# Nanobody substitutions against a DUF7448 domain-containing protein

Target, a DUF7448 domain-containing protein: MPYENQRELPVLIGQVLAEVTATGDRIDFKTTDGKQYCMLHNQDCCESVSIESIVGDLNDLIGEPILVAEEVSSEGEPPPASEGSEWGGPESFTWTFYKLATRKGYVDIRWYGSSNGYYSESVDFYEILPEA

Starting nanobody, numbered sequentially along the chain: QVQLQESGGGLVQAGGSLRLSCAASGSILKILFMDWDRQAPGKQRELVATINSGGRTNYADSVKGRFTISRDNAKNTVYLQMNSLKPEDTAVYYCNALAVDLDDIVRFYWGQGTQVTVSS

Modelled complex:
């Protein structure tokens, strides 16, 4: 079940980011008015979900209103440098692309998930609420 | 509510080791990430190490090969093993977590910090 503060990426449209930080397989967003968001995979067990690449410069998302914020998911080929398996590879795989843009440029955050079909390969986006 | 308690800080000579612990307690459904940050006097807070619920880790370049983050899910506790300590590692070390409370709300939680001092 989704958590109460899970959000769709388009909530960023019109907002101005002060910081965007990629740390491992997590991206943290902070707006100029103090809102915070976190993009990550909620790990279940044995699936592999990670940021495969970030195309563009995250700094282009800072200081100008977000004009584009889209999530696109599809099954597709593994990346060329992926951990392809000689024993037939994963039984399930998912690409999730987060497309973000300001007047300064475009960024495409590309997540790749794979599993034996028993585990979620999705990516979550949360608005981080103030302390209760 | 969720509370984080750091322990294990102290004074150590350069080249020495310390192990920090951070125990999470309270009304926790799941911990998504646990981090160790540090802040040296006059410096900005920086991420040192992170570990997710599945055990994937990431480290700041300045500590790779010297520090190891690990977790004990049964105790909701993470550890930071700090080896080959340098005076530059002197800082207050903060535990923080991204966690889901029993109302299914994802929040950051912060500990109060533990001082690590590495003498030359």
């Amino acid at each position: 079940m989704p958590y109460e503060n899970q959000r769709e990426l388009p909530v960023l449209i019109g907002q101005v980011l002060a910081e965007v930080t990629a740390t491992g397989d997590r991206i943290d967003f902070k707006t100029t008015d103090g809102k915070q968001y976190c993009m990550l995979h909620n790990q279940d067990c044995c699936e592999s979900v990670s940021i495969e690449s970030i195309v563009g410069d995250l700094n282009d998302l800072i200081g100008e209103p977000i004009l584009v914020a889209e999530e696109v998911s599809s099954e597709g080929e593994p990346p060329p440098a992926s951990e392809g398996s000689e024993w037939g590879g994963p039984e399930s795989f998912t690409w999730t692309f987060y497309k973000l843009a300001t007047r300064k440029g475009y960024v495409d955050i590309r997540w790749y998930g794979s599993s034996n079909g028993y585990y979620s390969e999705s990516v979550d986006f949360y608005e981080i609420l103030p302390e209760a | 509510q969720v509370q984080l308690q750091e322990s294990g800080g102290g004074l150590v000579q350069a080249g020495g080791s310390l192990r920090l612990s951070c125990a999470a307690s309270g009304s926790i459904l799941k911990i998504l990430f646990m981090d160790w940050d540090r802040q040296a006097p006059g410096k900005q807070r920086e991420l040192v190490a992170t570990i997710n619920s599945g055990g994937r880790t990431n480290y700041a370049d300045s500590v790779k090969g010297r520090f190891t983050i690990s977790r004990d899910n049964a105790k909701n506790t993470v550890y930071l093993q700090m080896n080959s300590l340098k005076p530059e590692d002197t800082a207050v070390y903060y535990c923080n977590a991204l966690a889901v409370d029993l109302d299914d709300i994802v929040r950051f939680y912060w500990g109060q910090g533990t001082q690590v001092t590495v003498s030359s």

All structures and outcomes below were computed, and no binding was measured.

## V100F

If V100F were made in CDR3, binding would probably be compromised. Val100 rested against target Tyr3, and phenylalanine also reached Tyr126. However, binder Asp104 lost its backbone hydrogen bond to target Glu4, and binder Val106 left Tyr3, suggesting that the larger ring disturbed the loop. The starting nanobody remained the parent sequence.

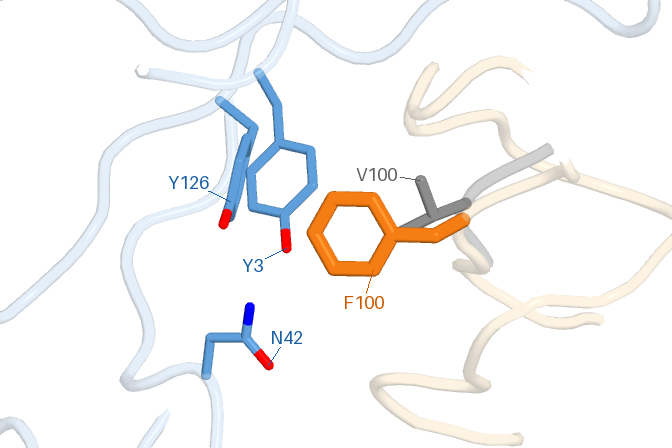
V100F beside target Tyr3, Asn42 and Tyr126, with the old side chain gray, the new one orange and target residues blue. Each close-up shows one of several predicted models, with close polar atoms joined by dashes; a bond that most other predictions lack is treated as absent in the text.

## L29R and D103L

The predicted effect of L29R with D103L was improved target engagement. In CDR1, Leu29 had grazed target Tyr3, while arginine found no lasting partner. In CDR3, residue 103 only brushed target Glu4 before and after. Elsewhere, binder Phe33, Arg56 and Asn58 gained contacts with target Asp25, although binder Thr50 lost its hydrogen bond to target Arg26. Neither substitution's own contacts explained the gain. Both were carried forward.

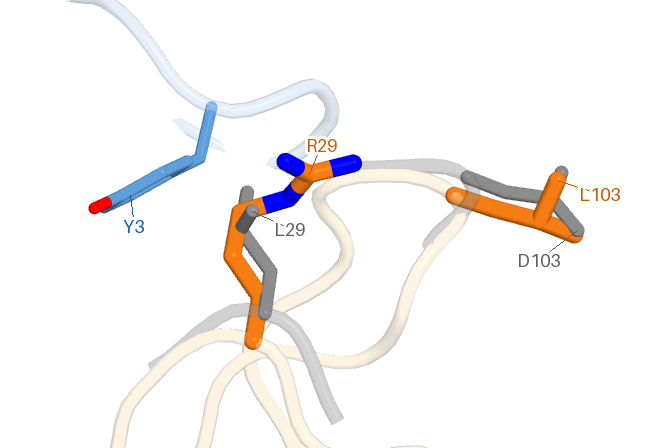
L29R and D103L, shown with target Tyr3.

## S53T and I105T

The binder bearing S53T and I105T was predicted to engage the target less tightly than the parent sequence. Thr53 in CDR2 settled against target Gln43, which serine had only skimmed. In CDR3, Thr105 kept isoleucine's contact with target Leu129 but not with Glu4. Losing hydrophobic surface may have mattered, though the two effects were not separated.

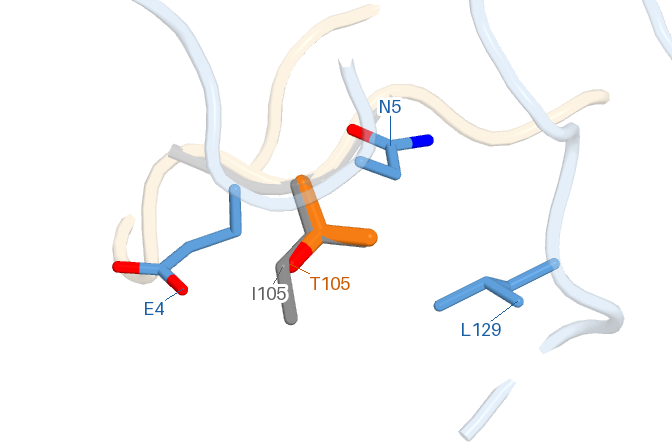
I105T near target Glu4, Asn5 and Leu129.

## G54N

Predicted binding by the G54N variant trailed that of the parent sequence. Asparagine made fuller contact with target Gln43 than this CDR2 glycine had, but binder Leu32 left target Leu40, and binder Phe33 and Asn58 lost contacts with target Asp25. Glycine may have allowed a backbone shape that positioned these residues better.

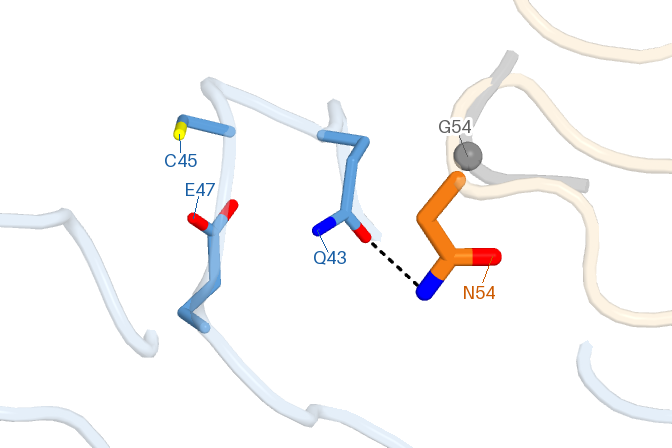
G54N with target Gln43, Cys45 and Glu47.

## F33W and T50Y

If F33W and T50Y were made together, binding would probably be about unchanged. Phe33 in CDR1 lay against target Asp25, Arg26 and Leu40, whereas tryptophan met Thr23 and Arg26. In CDR2, Tyr50 exchanged threonine's faint contact with Arg26 for packing against target Thr23 and Gly24. The new packing may have offset the loss of the salt bridge from binder Asp35 to Arg26. Neither substitution was kept.

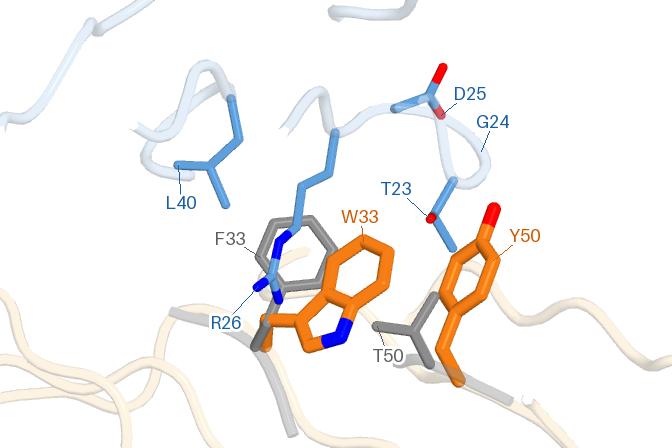
F33W and T50Y beside target Thr23, Gly24, Asp25, Arg26 and Leu40.

## D104R and V106Y

With D104R and V106Y, both in CDR3, modelled engagement was greatly reduced. Asp104 had contacted target Tyr3 and Glu4, and Val106 had nestled among target Tyr3, Asn5, Tyr126 and Ile128. The variant could not be placed reliably on the target, so its contacts were unknown. Tyrosine may have been too large for the valine's site, but arginine could also have contributed.

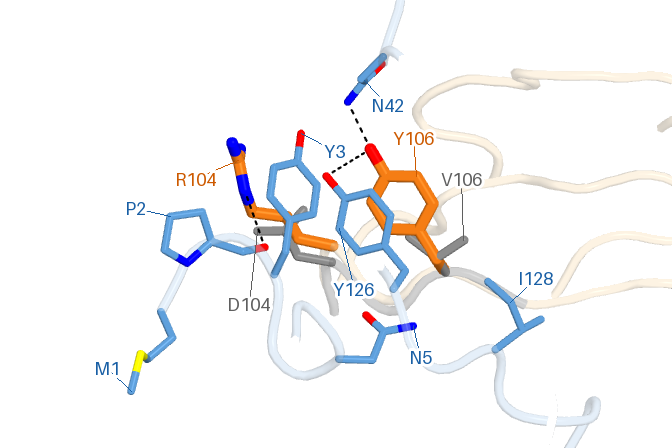
D104R and V106Y with target residues including Tyr3, Asn5, Tyr126 and Ile128.

## D35E and R56V

The binder carrying D35E and R56V was expected to bind less tightly than the parent sequence. Glu35 in CDR1 preserved the salt bridge to target Arg26. In CDR2, Arg56 had formed a salt bridge with target Asp25 and a hydrogen bond with target Ser50, whereas valine scarcely reached Asp25. Losing that charge pair was a plausible cause, though not an isolated one.

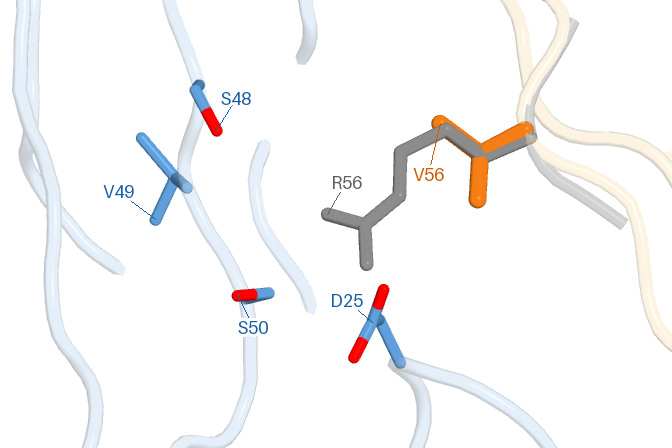
R56V near target Asp25, Ser48, Val49 and Ser50.

## D104K and F108Y

Computed binding by the variant with D104K and F108Y in CDR3 resembled that of the parent sequence. Despite the charge reversal, Lys104 still lay against target Tyr3 and kept the hydrogen bond to Glu4, which used only backbone atoms. Tyr108 retained phenylalanine's contact with target Ile128 and added a hydrogen bond to Asp28, with no net benefit for the pair. Neither was retained.

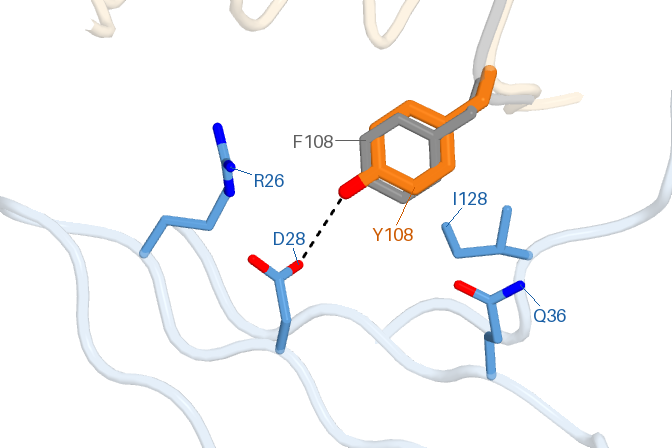
F108Y among target Arg26, Asp28, Gln36 and Ile128.

## F108W

F108W alone would probably improve binding greatly. Where phenylalanine had touched only target Ile128, tryptophan also lay against Arg26, hydrogen-bonded to Gln36 and paired its backbone with those of Leu129 and Glu131. Binder Leu98 gained contact with target Cys38 and Ile128. The indole, with its broad face and NH donor, appeared to suit this partly polar site and to seat CDR3 along the target's C-terminal stretch. F108W joined the parent sequence.

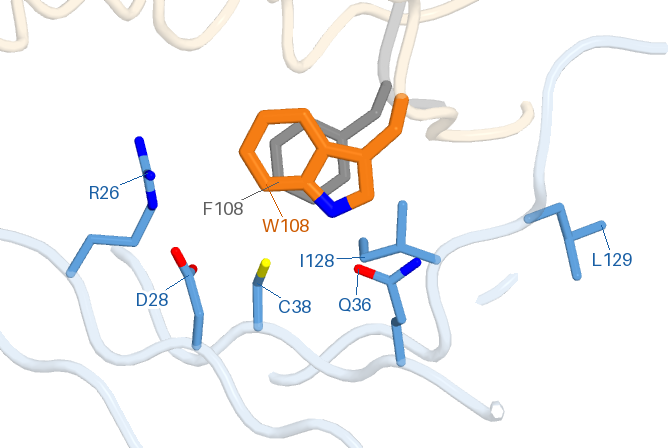
F108W among target Arg26, Asp28, Gln36, Cys38, Ile128 and Leu129.

## F33Y

F33Y reduced predicted engagement relative to the new parent sequence. The ring still met target Arg26 and Leu40 but left Asp25, and binder Asn58 lost its hydrogen bonds to target Gly24 and Asp25. The added hydroxyl may have been hard to accommodate beside this target loop.

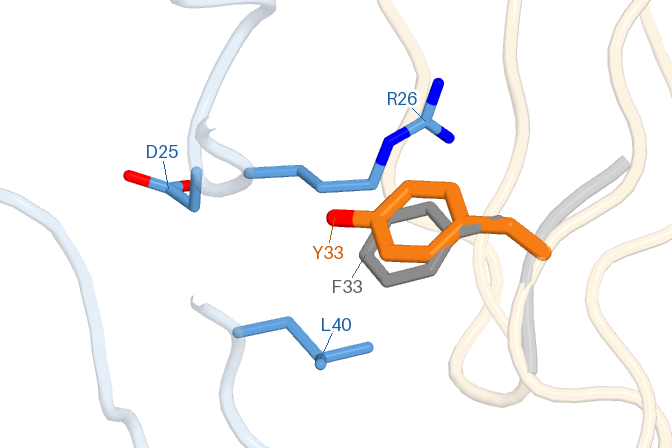
F33Y beside target Asp25, Arg26 and Leu40.

## R56K and W108A

The binder bearing R56K and W108A was predicted to hold the target less tightly than the parent sequence. Lys56 kept the salt bridge to target Asp25 without arginine's packing. Ala108 kept the backbone hydrogen bonds but lost the side-chain contacts with target Arg26, Gln36 and Ile128. This was consistent with a role for the indole itself, although R56K may have shared the cost.

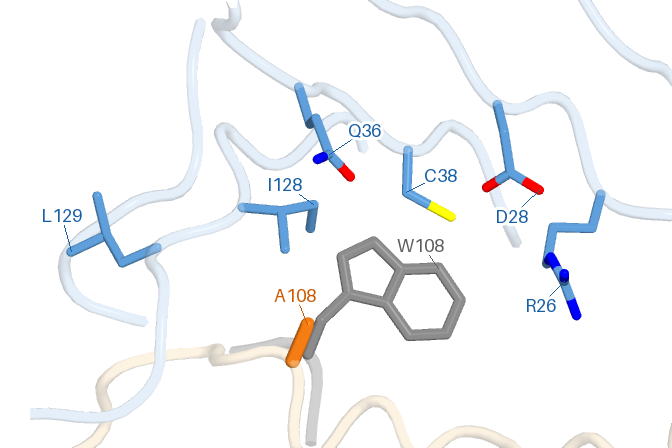
W108A with target residues including Arg26, Gln36 and Ile128.

## N52D and N58F

Modelled binding by the variant with N52D and N58F in CDR2 fell far behind that of the parent sequence. Residue 52 remained at the fringe of target Gln43. Phe58 lay against target Thr23 and Gly24 but could not replace asparagine's hydrogen bonds to Asp25 and the Gly24 backbone. Their loss may have hurt, as may the added negative charge facing an acidic target.

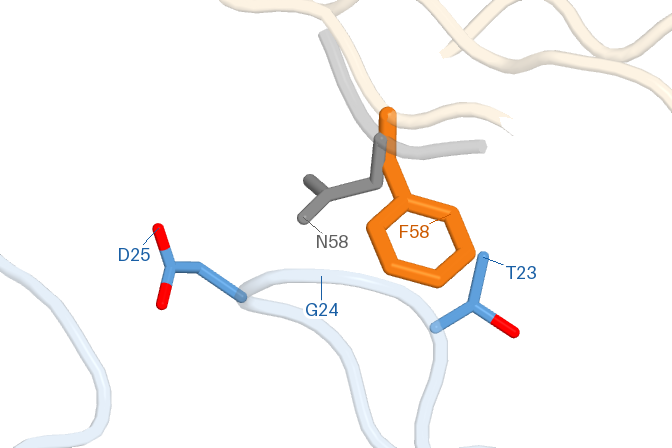
N58F beside target Thr23, Gly24 and Asp25.

## F33L and D104N

If F33L and D104N were made, binding would probably be severely compromised. Asn104 reproduced aspartate's contacts with target Tyr3 and Glu4, while Leu33 kept target Arg26 but lost Asp25 and Leu40. The contacts pointed toward the missing aromatic ring, although neither substitution was tried alone.

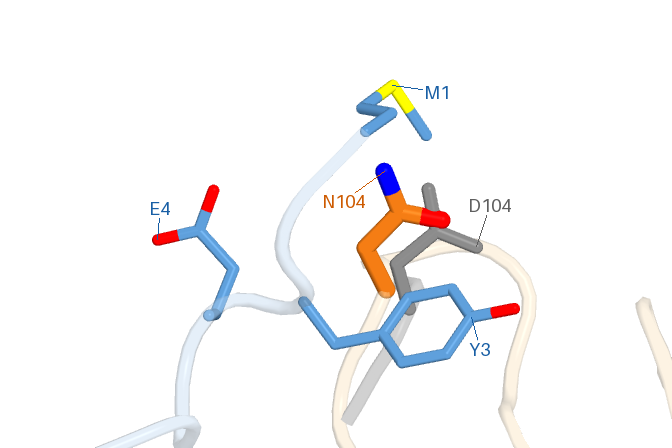
D104N near target Met1, Tyr3 and Glu4.

## F33D

The computed effect of F33D was reduced engagement. Aspartate formed a salt bridge with target Arg26 but gave up phenylalanine's packing against Asp25, Arg26 and Leu40. A complementary charge apparently could not make up for the ring's surface.

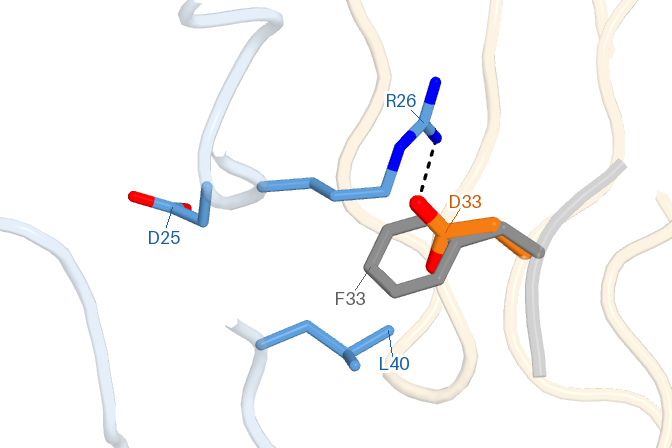
F33D with target Asp25, Arg26 and Leu40.

## F33K

The F33K binder was predicted to engage far less tightly than the parent sequence. Lysine lost the contacts with target Asp25 and Leu40 and brought a positive charge close to Arg26. Repulsion added to lost packing could explain why it fared worse than aspartate.

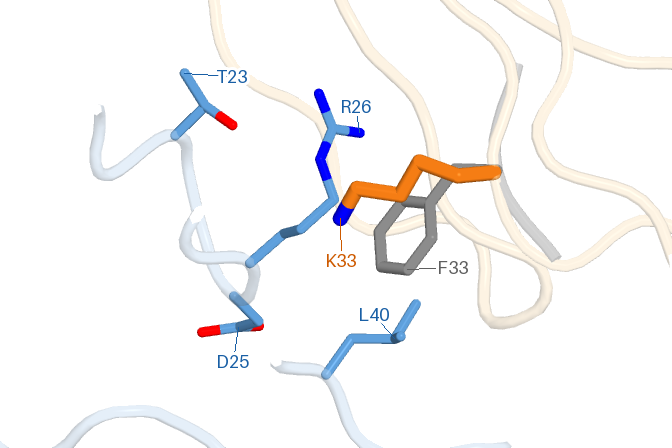
F33K near target Thr23, Asp25, Arg26 and Leu40.

## D35Y

Predicted binding by the D35Y variant lagged far behind that of the parent sequence. Tyrosine removed the charge that had paired with target Arg26, and no dependable bound arrangement emerged. Because the variant with F33W and T50Y had lost that salt bridge without a net penalty, crowding by the ring may also have contributed.

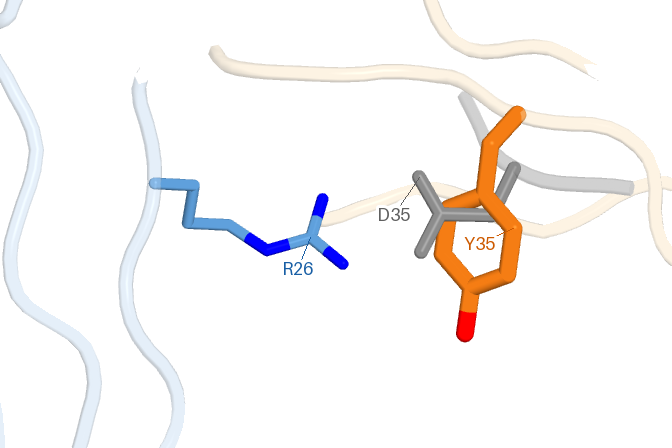
D35Y beside target Arg26.

## F33P and V106A

Making F33P and V106A together would probably weaken binding greatly. Pro33 touched target Arg26 and Leu40 but no longer Asp25, and may have strained the binder's backbone. Ala106 kept its backbone hydrogen bond to target Asn5 but lost the one to Leu129, along with all of valine's packing. Either substitution could have driven the decline.

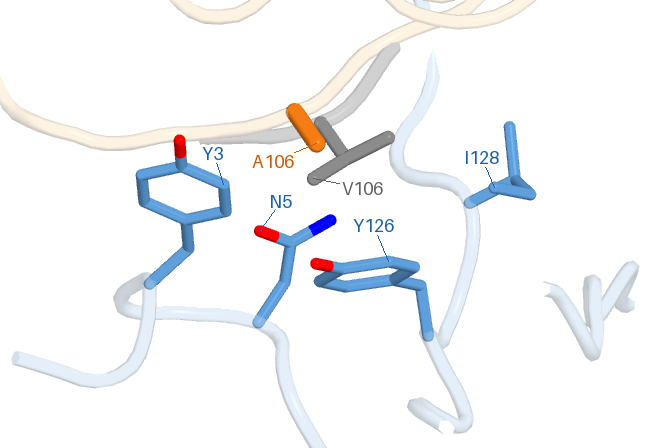
V106A among target Tyr3, Asn5, Tyr126 and Ile128.

## L29R, D103L and F108W together

The best design carried L29R, D103L and F108W. It was predicted to bind far better than the starting nanobody, with a confidently modelled interface.

Final sequence: QVQLQESGGGLVQAGGSLRLSCAASGSIRKILFMDWDRQAPGKQRELVATINSGGRTNYADSVKGRFTISRDNAKNTVYLQMNSLKPEDTAVYYCNALAVDLLDIVRWYWGQGTQVTVSS

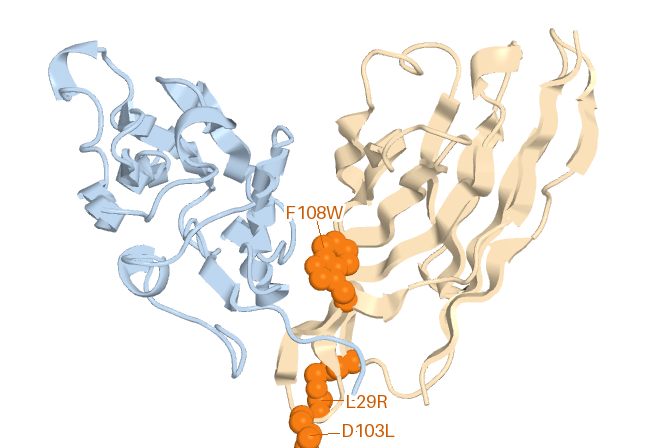
The final complex, with the target pale blue, the binder pale orange and the L29R, D103L and F108W side chains as orange spheres.

The predictions favored a binder that surrounded target Arg26 with tryptophan at 108, phenylalanine at 33 and aspartate at 35. Trp108, which also reached target Gln36 and Ile128, gave the only gain traceable to a single substitution. In CDR2, the favored design met target Asp25 with a positive charge at 56 and a hydrogen-bonding asparagine at 58. In CDR3, compact valines at 100 and 106 lay against target Tyr3, while the backbone paired with the target's C-terminal stretch. Position 104 kept its contacts as aspartate, lysine or asparagine.

The predictions argued against replacing binder Phe33, especially with lysine; only tryptophan, paired with T50Y, held level there. They also disfavored bulky rings at binder positions 35 and 100 and asparagine at 54. On the weaker evidence of paired substitutions, they discouraged valine at 56, phenylalanine at 58, threonine at 105, alanine at 108, and either enlarging or shrinking Val106.